# Shaping a minibinder for a TIGR02453 family protein

The target is a TIGR02453 family protein from Actinomycetes, possibly a single domain of it.

Target sequence: MSFEGFPVAALDFYDDLEMDNTKSFWEANKAVHAESVAAPMKALATLVEPEFGSMKVFRPYRDVRFAKDKTPYKTHQGAFVGVAPATGWYVELSARGVRTGAGFYDADAARLAAFRDAIVDDRTGQQLRRILAKIERAGFEVSGDQLKTAPRGYDKEHHRIGLLRHKQLFAGRLIGFEPVIHTASVGDVIRDDWRTLKPLVDWLARLDPA

Starting minibinder, 63 residues: MTDLQKKIKRYLYSQLGDYDEALKYIKEFHKLPEEEFKKEMKKVFEKYGIEADFDSEEFLRMR

Co-folded model of the target and the binder:
Amino acid sequence: MSFEGFPVAALDFYDDLEMDNTKSFWEANKAVHAESVAAPMKALATLVEPEFGSMKVFRPYRDVRFAKDKTPYKTHQGAFVGVAPATGWYVELSARGVRTGAGFYDADAARLAAFRDAIVDDRTGQQLRRILAKIERAGFEVSGDQLKTAPRGYDKEHHRIGLLRHKQLFAGRLIGFEPVIHTASVGDVIRDDWRTLKPLVDWLARLDPA
Amino acid sequence: MTDLQKKIKRYLYSQLGDYDEALKYIKEFHKLPEEEFKKEMKKVFEKYGIEADFDSEEFLRMR
């Protein structure tokens, strides 16, 4: 199955799920999800694999054990190409349309320490700053959960303190629900976005120690 | 949601730039009968200074 973009029915599905996030809605509409969401994501996975690697399409279920919001289903479909622990390229489909990104999430303590030490080092820290600046000029937003204060053991007045506070680091943009998302051409847009983000992915993947 | 409600949500989002704000109003009103829904959403649009004619062919042709 070639990638033909995401149908309008995918947006409609998430619009409706947002208003009725229940098992009964899901069971009545899971064929729409399978055809309009899951199948295009699988086709996208095949499209991107030669250049970027194997893409994992995430499960639609929420883990609500510790959440205040007990709705059982995600209101988005994410997919991820991993190249190092918790590091790689991301694409997402929701009622907002298509979003692309890259970065790292859920780093263990050792990987997070390596990330912060690389930021403190003038050579590698300057590399990251220049990479993020170029990515921002290209229209991406840098984000990720951050500590409210300096991480323990690091200078709170360090000139890259904003980066040091990150516990997750992402760069992403919202393609949105522009007409292109309903055509095969959005596959080109996604790959171009991921190419633009590659210097960030590579910087994160080289972090030592592993 | 009806097709019209989805169009009104997408348009409100595009004008506000804030998805959660747009979604809040839709969640509040989407179960109302269509004419009551339009009336309430016209009040929201007026609050933010957004002009739209929900019955116009231009609006109804939006995705």

The site includes an acidic target helix bearing D12, D15, D16, E18 and M19, with the target's loop residues A95, R96 and F177 nearby. All structures and binding outcomes here are computed, not measured.

Each trial mutates the working design, meaning the best binder so far. Residues belong to the binder unless marked as the target's.

## The two helices and the target's loops

Problem 1. What does Y13→F + D20→Y, one mutation in each binder helix, do?

Solution. Predicted affinity holds about steady, and the working design stays. F13 keeps tyrosine's packing against target R96 and F177 and adds target L174, while Y20 trades a salt bridge to target R96 for a glancing touch. The effects may cancel, or both may be small.

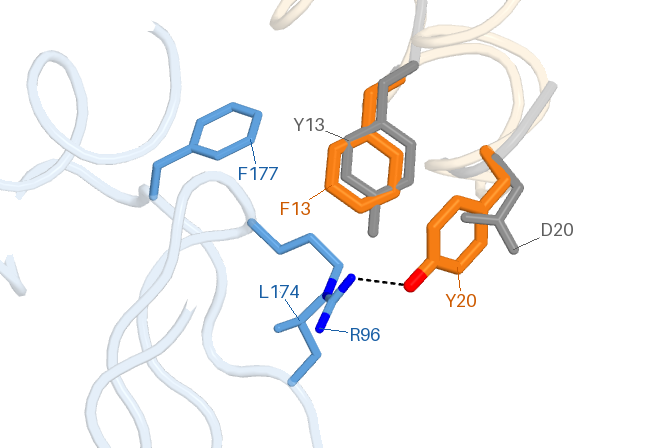
Y13→F + D20→Y near target R96, L174 and F177, with old side chains gray, new ones orange and target residues blue. Throughout, dashed lines are the polar contacts of just the one model drawn; the description keeps to bonds found in a majority of the models.

Problem 2. How does K9→R + Y13→P, both in helix 1, fare?

Solution. Predicted affinity falls sharply, and the pair is dropped. K9 forms salt bridges with target D15 and E18, and Y13 rests on target R96 and F177, but the variant cannot be placed reliably. Proline may distort the helix, though the bulkier arginine could also contribute.

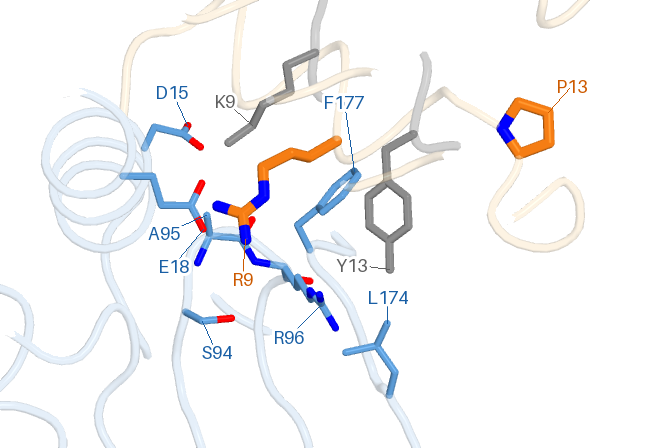
K9→R + Y13→P overlaid on the earlier pose, near target D15, E18, R96 and F177.

Problem 3. What follows from Y13→L + Y19→D?

Solution. Predicted affinity falls, so neither is kept. L13 reaches target R96 but not F177, suggesting that a ring spans them better. D19 gives up tyrosine's hydrogen bond to target E18 and pairs with target R96, which loses its salt bridge to binder D20.

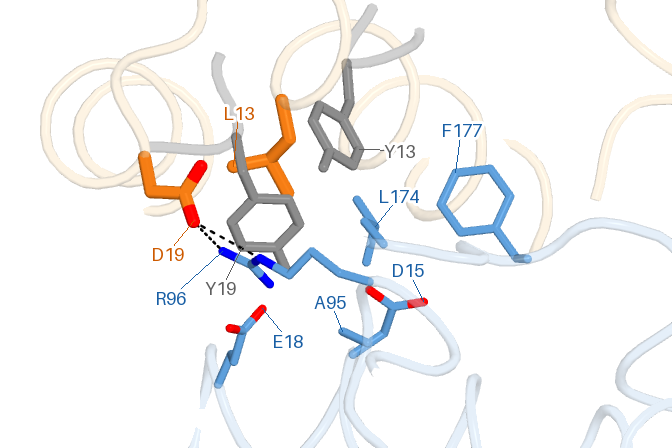
Y13→L + Y19→D near target E18, R96 and F177.

## Facing the acidic helix

Problem 4. What happens with R10→M + R63→F, in helix 1 and at the C-terminus?

Solution. A large fall in predicted affinity rules the pair out, and no dependable pose emerges. Methionine cannot replace R10's salt bridges to target D12 and D15, and a phenyl ring cannot supply R63's hydrogen bonds to target H182 and the target F177 backbone. This trial cannot separate those losses.

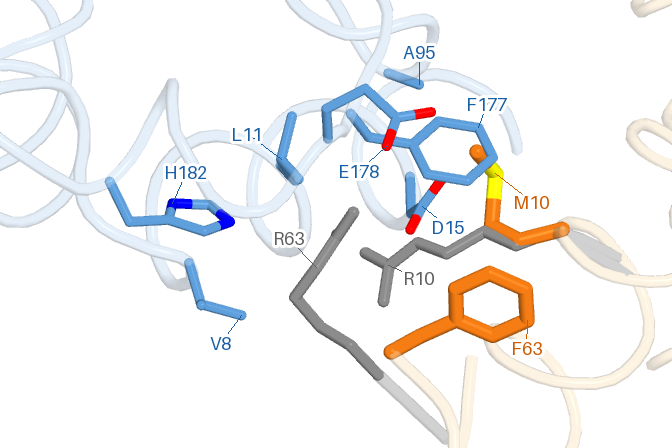
R10→M + R63→F overlaid on the earlier pose, near target D15, F177 and H182.

Problem 5. How does the binder respond to K9→F + H30→E?

Solution. Its predicted affinity falls steeply, its placement becomes uncertain, and the pair is discarded. F9 removes the positive charge facing target D15 and E18. Loop residue H30 lies against target M19, so glutamate there may bring unwelcome negative charge toward the acidic helix.

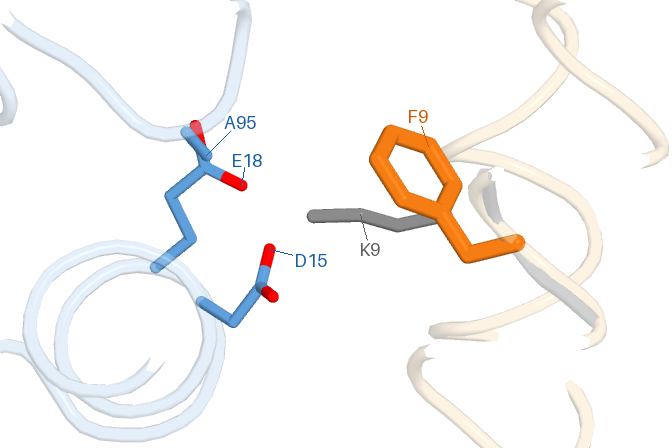
K9→F overlaid on the earlier pose, near target D15, E18 and A95.

Problem 6. What is the effect of K6→R + H30→K?

Solution. Predicted affinity falls, leaving the working design unchanged. R6 keeps lysine's salt bridge to target D16 and adds bridges to target D12 and D15, while K30 still meets target M19. However, K9 loses its bridge to target E18, and I26 leaves target M19. Local gains may come at a neighbor's expense.

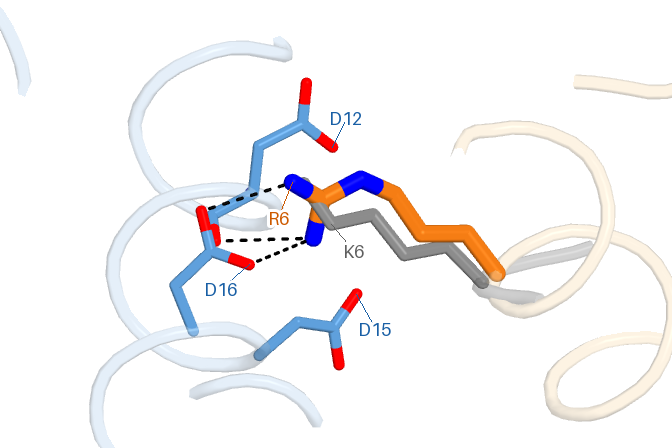
K6→R near target D12, D15 and D16.

## Helix 2 and its surroundings

Problem 7. Where does Y19→H + I26→M, both in helix 2, lead?

Solution. Predicted affinity rises, and this becomes the working design. H19 preserves the hydrogen bond to target E18 and packing on target R96, while its other packing shifts from target E18 to A95. M26 touches target M19, as isoleucine does. The smaller polar ring may fit better, but neither mutation is tested alone.

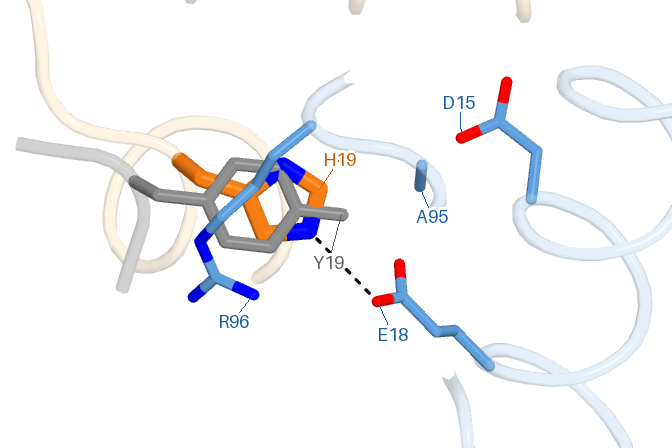
Y19→H near target E18, A95 and R96.

Problem 8. What does K9→H + L23→W do?

Solution. Predicted affinity falls a long way, with no trustworthy pose, and both are rejected. Histidine is shorter than lysine and mostly neutral, so it probably cannot bridge target D15 and E18. L23 now lies against target E18, where tryptophan may be too bulky.

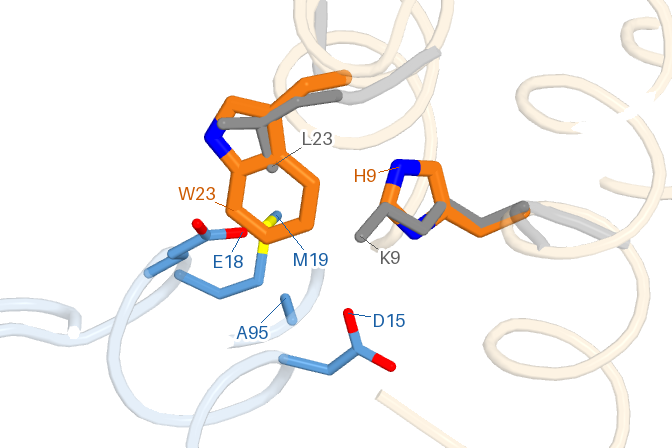
K9→H + L23→W overlaid on the earlier pose, near target D15, E18 and M19.

Problem 9. How does S14→T + E28→K, in helices 1 and 2, compare?

Solution. Predicted affinity rises, and both join the working design. Position 14 only grazes target F177 before and after, and position 28 has no lasting target contact, so contacts do not explain the gain. A more positive binder may suit the acidic site at a distance.

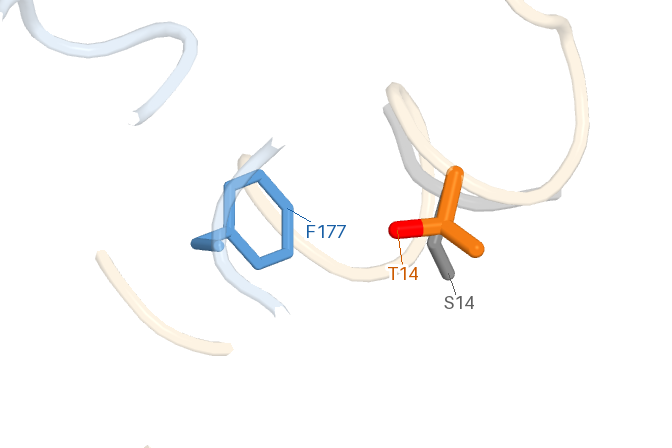
S14→T beside target F177.

## The charged face of helix 1

Problem 10. What comes of K9→Y + R10→W?

Solution. Predicted affinity falls heavily, and the pair is set aside. The original residues form salt bridges across target D12, D15 and E18, whereas the variant has no reliable placement. Large neutral rings presumably cannot compensate for those charge pairs.

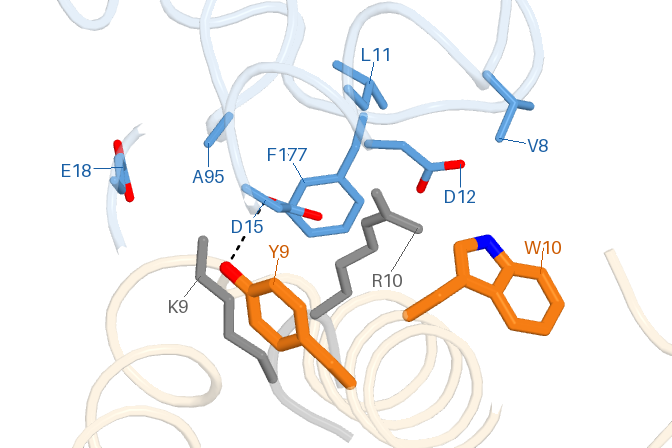
K9→Y + R10→W near target D12, D15, E18 and F177.

Problem 11. What about K6→M + L23→N?

Solution. The fall in predicted affinity is large, the pose is unresolved, and neither is retained. Methionine resembles lysine in shape but cannot form its salt bridge to target D16. Asparagine offers less nonpolar surface than L23 for packing along target E18.

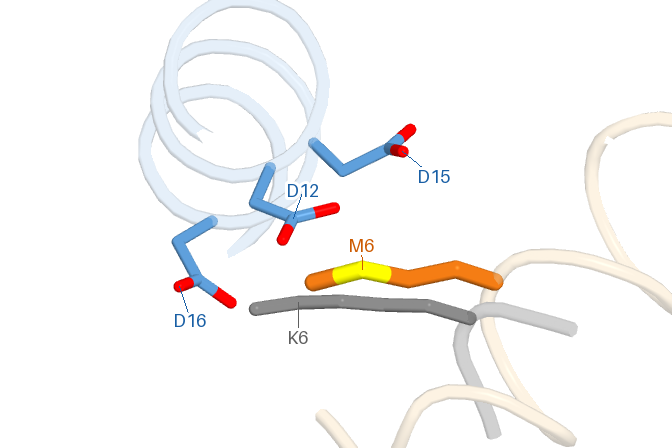
K6→M near target D12, D15 and D16.

## The chain ends

Problem 12. How does K6→R + R63→I turn out?

Solution. Predicted affinity falls, and the working design stands. R6 adds a salt bridge to target D12. I63 makes no steady contact, giving up arginine's hydrogen bonds and its packing on target V8, P179 and H182. Releasing the tail may outweigh the added bridge, though R6 may itself be unhelpful.

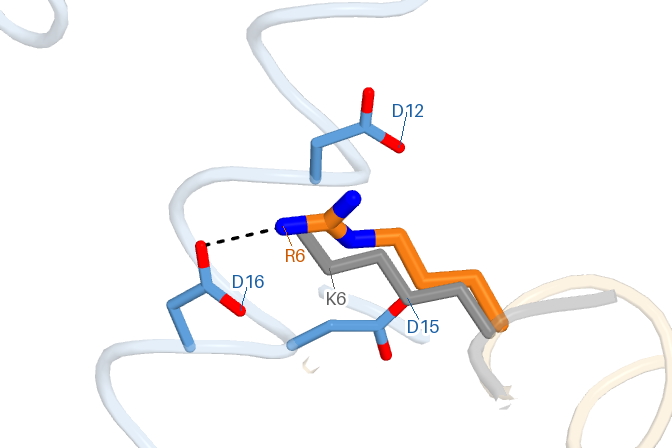
K6→R beside target D12, D15 and D16.

Problem 13. What results from E21→L + R63→F?

Solution. Predicted affinity rises, and both are carried forward. F63 rests against target F177, although arginine's hydrogen bonds disappear, as does M1's backbone hydrogen bond to target D16. Position 21 in helix 2 has no steady target contact in either form. Aromatic packing, removal of a negative charge, or both may help. Tolerance of F63 here points toward R10→M as the trouble in trial 4, though the backgrounds differ.

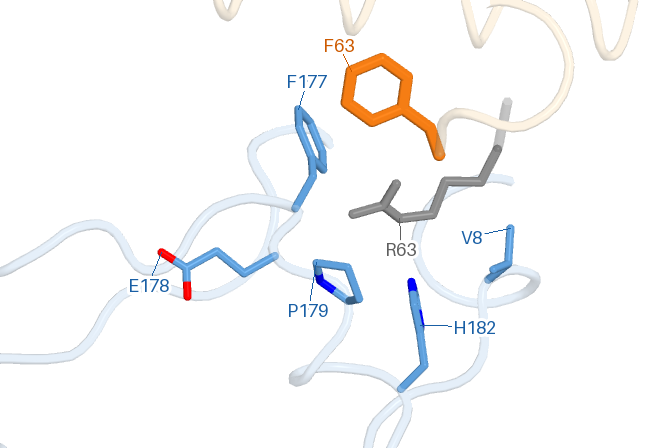
R63→F near target V8, F177, P179 and H182.

Problem 14. What does M1→F + M26→Y change?

Solution. Predicted affinity falls, so both methionines stay. At the N-terminus, F1 keeps contact with target M19 but loses target D15. Y26 packs against target M19, which M26 by now only brushes, yet that fuller contact does not rescue the pair.

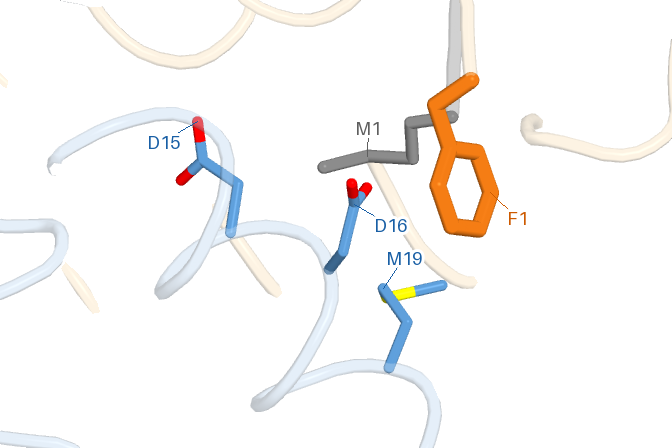
M1→F near target D15, D16 and M19.

Problem 15. How does M1→Y + T14→W fare?

Solution. This pair is dropped because predicted affinity falls. Y1 keeps methionine's packing on target D15 and M19. T14 now sits against target F177, and W14 loses that contact, perhaps because its large ring cannot fit there.

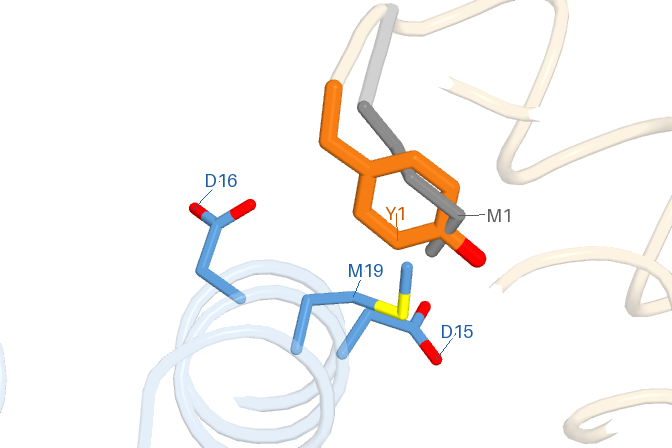
M1→Y near target D15, D16 and M19.

Problem 16. What happens with K6→Y + F63→H?

Solution. Predicted affinity falls sharply, no convincing pose remains, and neither is adopted. Tyrosine cannot make K6's salt bridge to target D16, and histidine is a more polar partner than phenylalanine for target F177. Either could contribute.

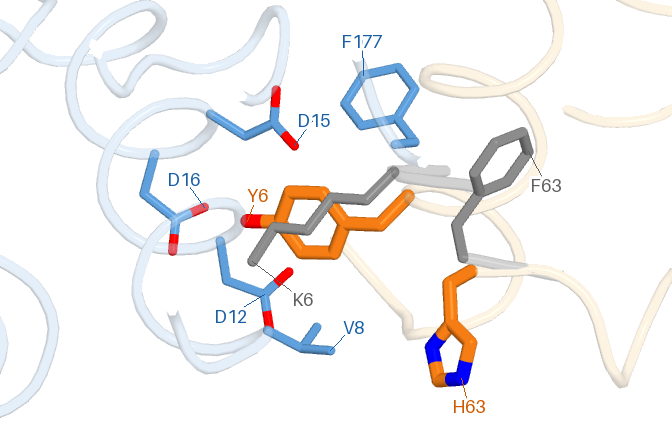
K6→Y + F63→H overlaid on the earlier pose, near target D12, D15, D16 and F177.

## Around target E18 and R96

Problem 17. What follows from K9→Y + D20→Q?

Solution. A steep fall in predicted affinity excludes the pair, and the binder's position is uncertain. Both mutations remove charges used in salt bridges, K9's with target D15 and E18 and D20's with target R96. Trial 1 loses the D20 bridge with little net effect, so K9→Y is the likelier cause.

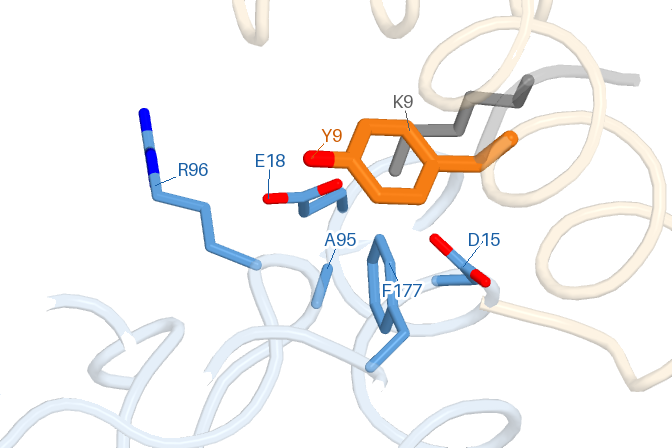
K9→Y overlaid on the earlier pose, near target D15, E18 and R96.

Problem 18. What does H19→Y + F63→R, restoring the starting residues there, do?

Solution. Predicted affinity falls, so H19 and F63 remain. Y19 keeps the hydrogen bond to target E18 and adds packing on target E18 and A95. R63 exchanges packing on target F177 for hydrogen bonds to that residue's backbone and target H182, and M1 regains its bond to target D16. These added contacts do not explain the fall, but the result suggests that H19, F63 or both contribute to the earlier gains.

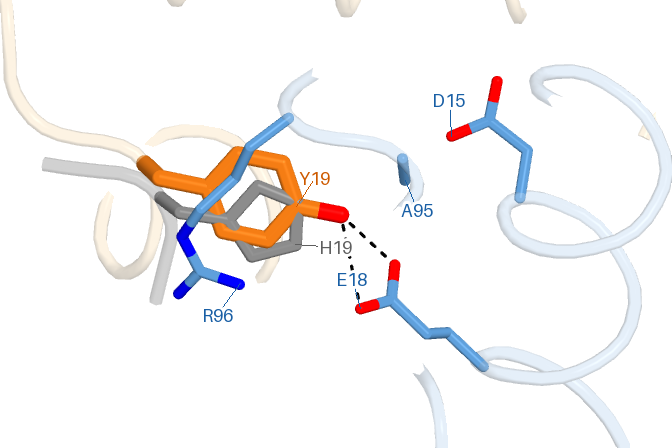
H19→Y near target E18, A95 and R96.

## The whole interface

The best design carries S14→T + Y19→H + E21→L + I26→M + E28→K + R63→F. Its predicted affinity is far above that of the starting binder, and its interface is modelled with confidence.

Final sequence: MTDLQKKIKRYLYTQLGDHDLALKYMKKFHKLPEEEFKKEMKKVFEKYGIEADFDSEEFLRMF

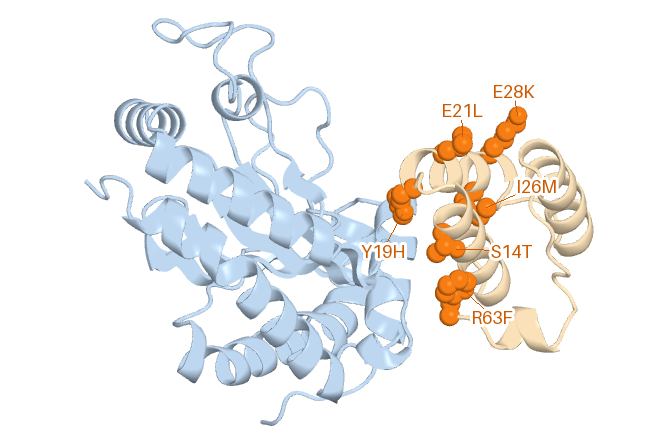
The final complex, with the target pale blue, the binder pale orange and side chains that differ from the start as orange spheres.

The predictions favor a positive face on helix 1, with K6 pairing with target D16, K9 with target D15 and E18, and R10 with target D12 and D15. Every trial that removes one of these charges lowers predicted affinity greatly, although each includes a second mutation. Arginine shows no advantage over lysine at 6 or 9 in the pairs tried.

Around that face, they favor aromatic rings at 13 and 63 and a small side chain at 14, all against target F177, plus a compact hydrogen-bonding ring at 19 facing target E18. D20 pairs with target R96 but appears more replaceable. L23 packs along target E18, while M1, K27 and H30 cover target M19. Removing acidic residues outside the interface may also help.

The predictions argue against neutral residues at 6, 9 and 10, proline within helix 1, added acids near the acidic target helix, and bulky rings at 1, 14 and 23.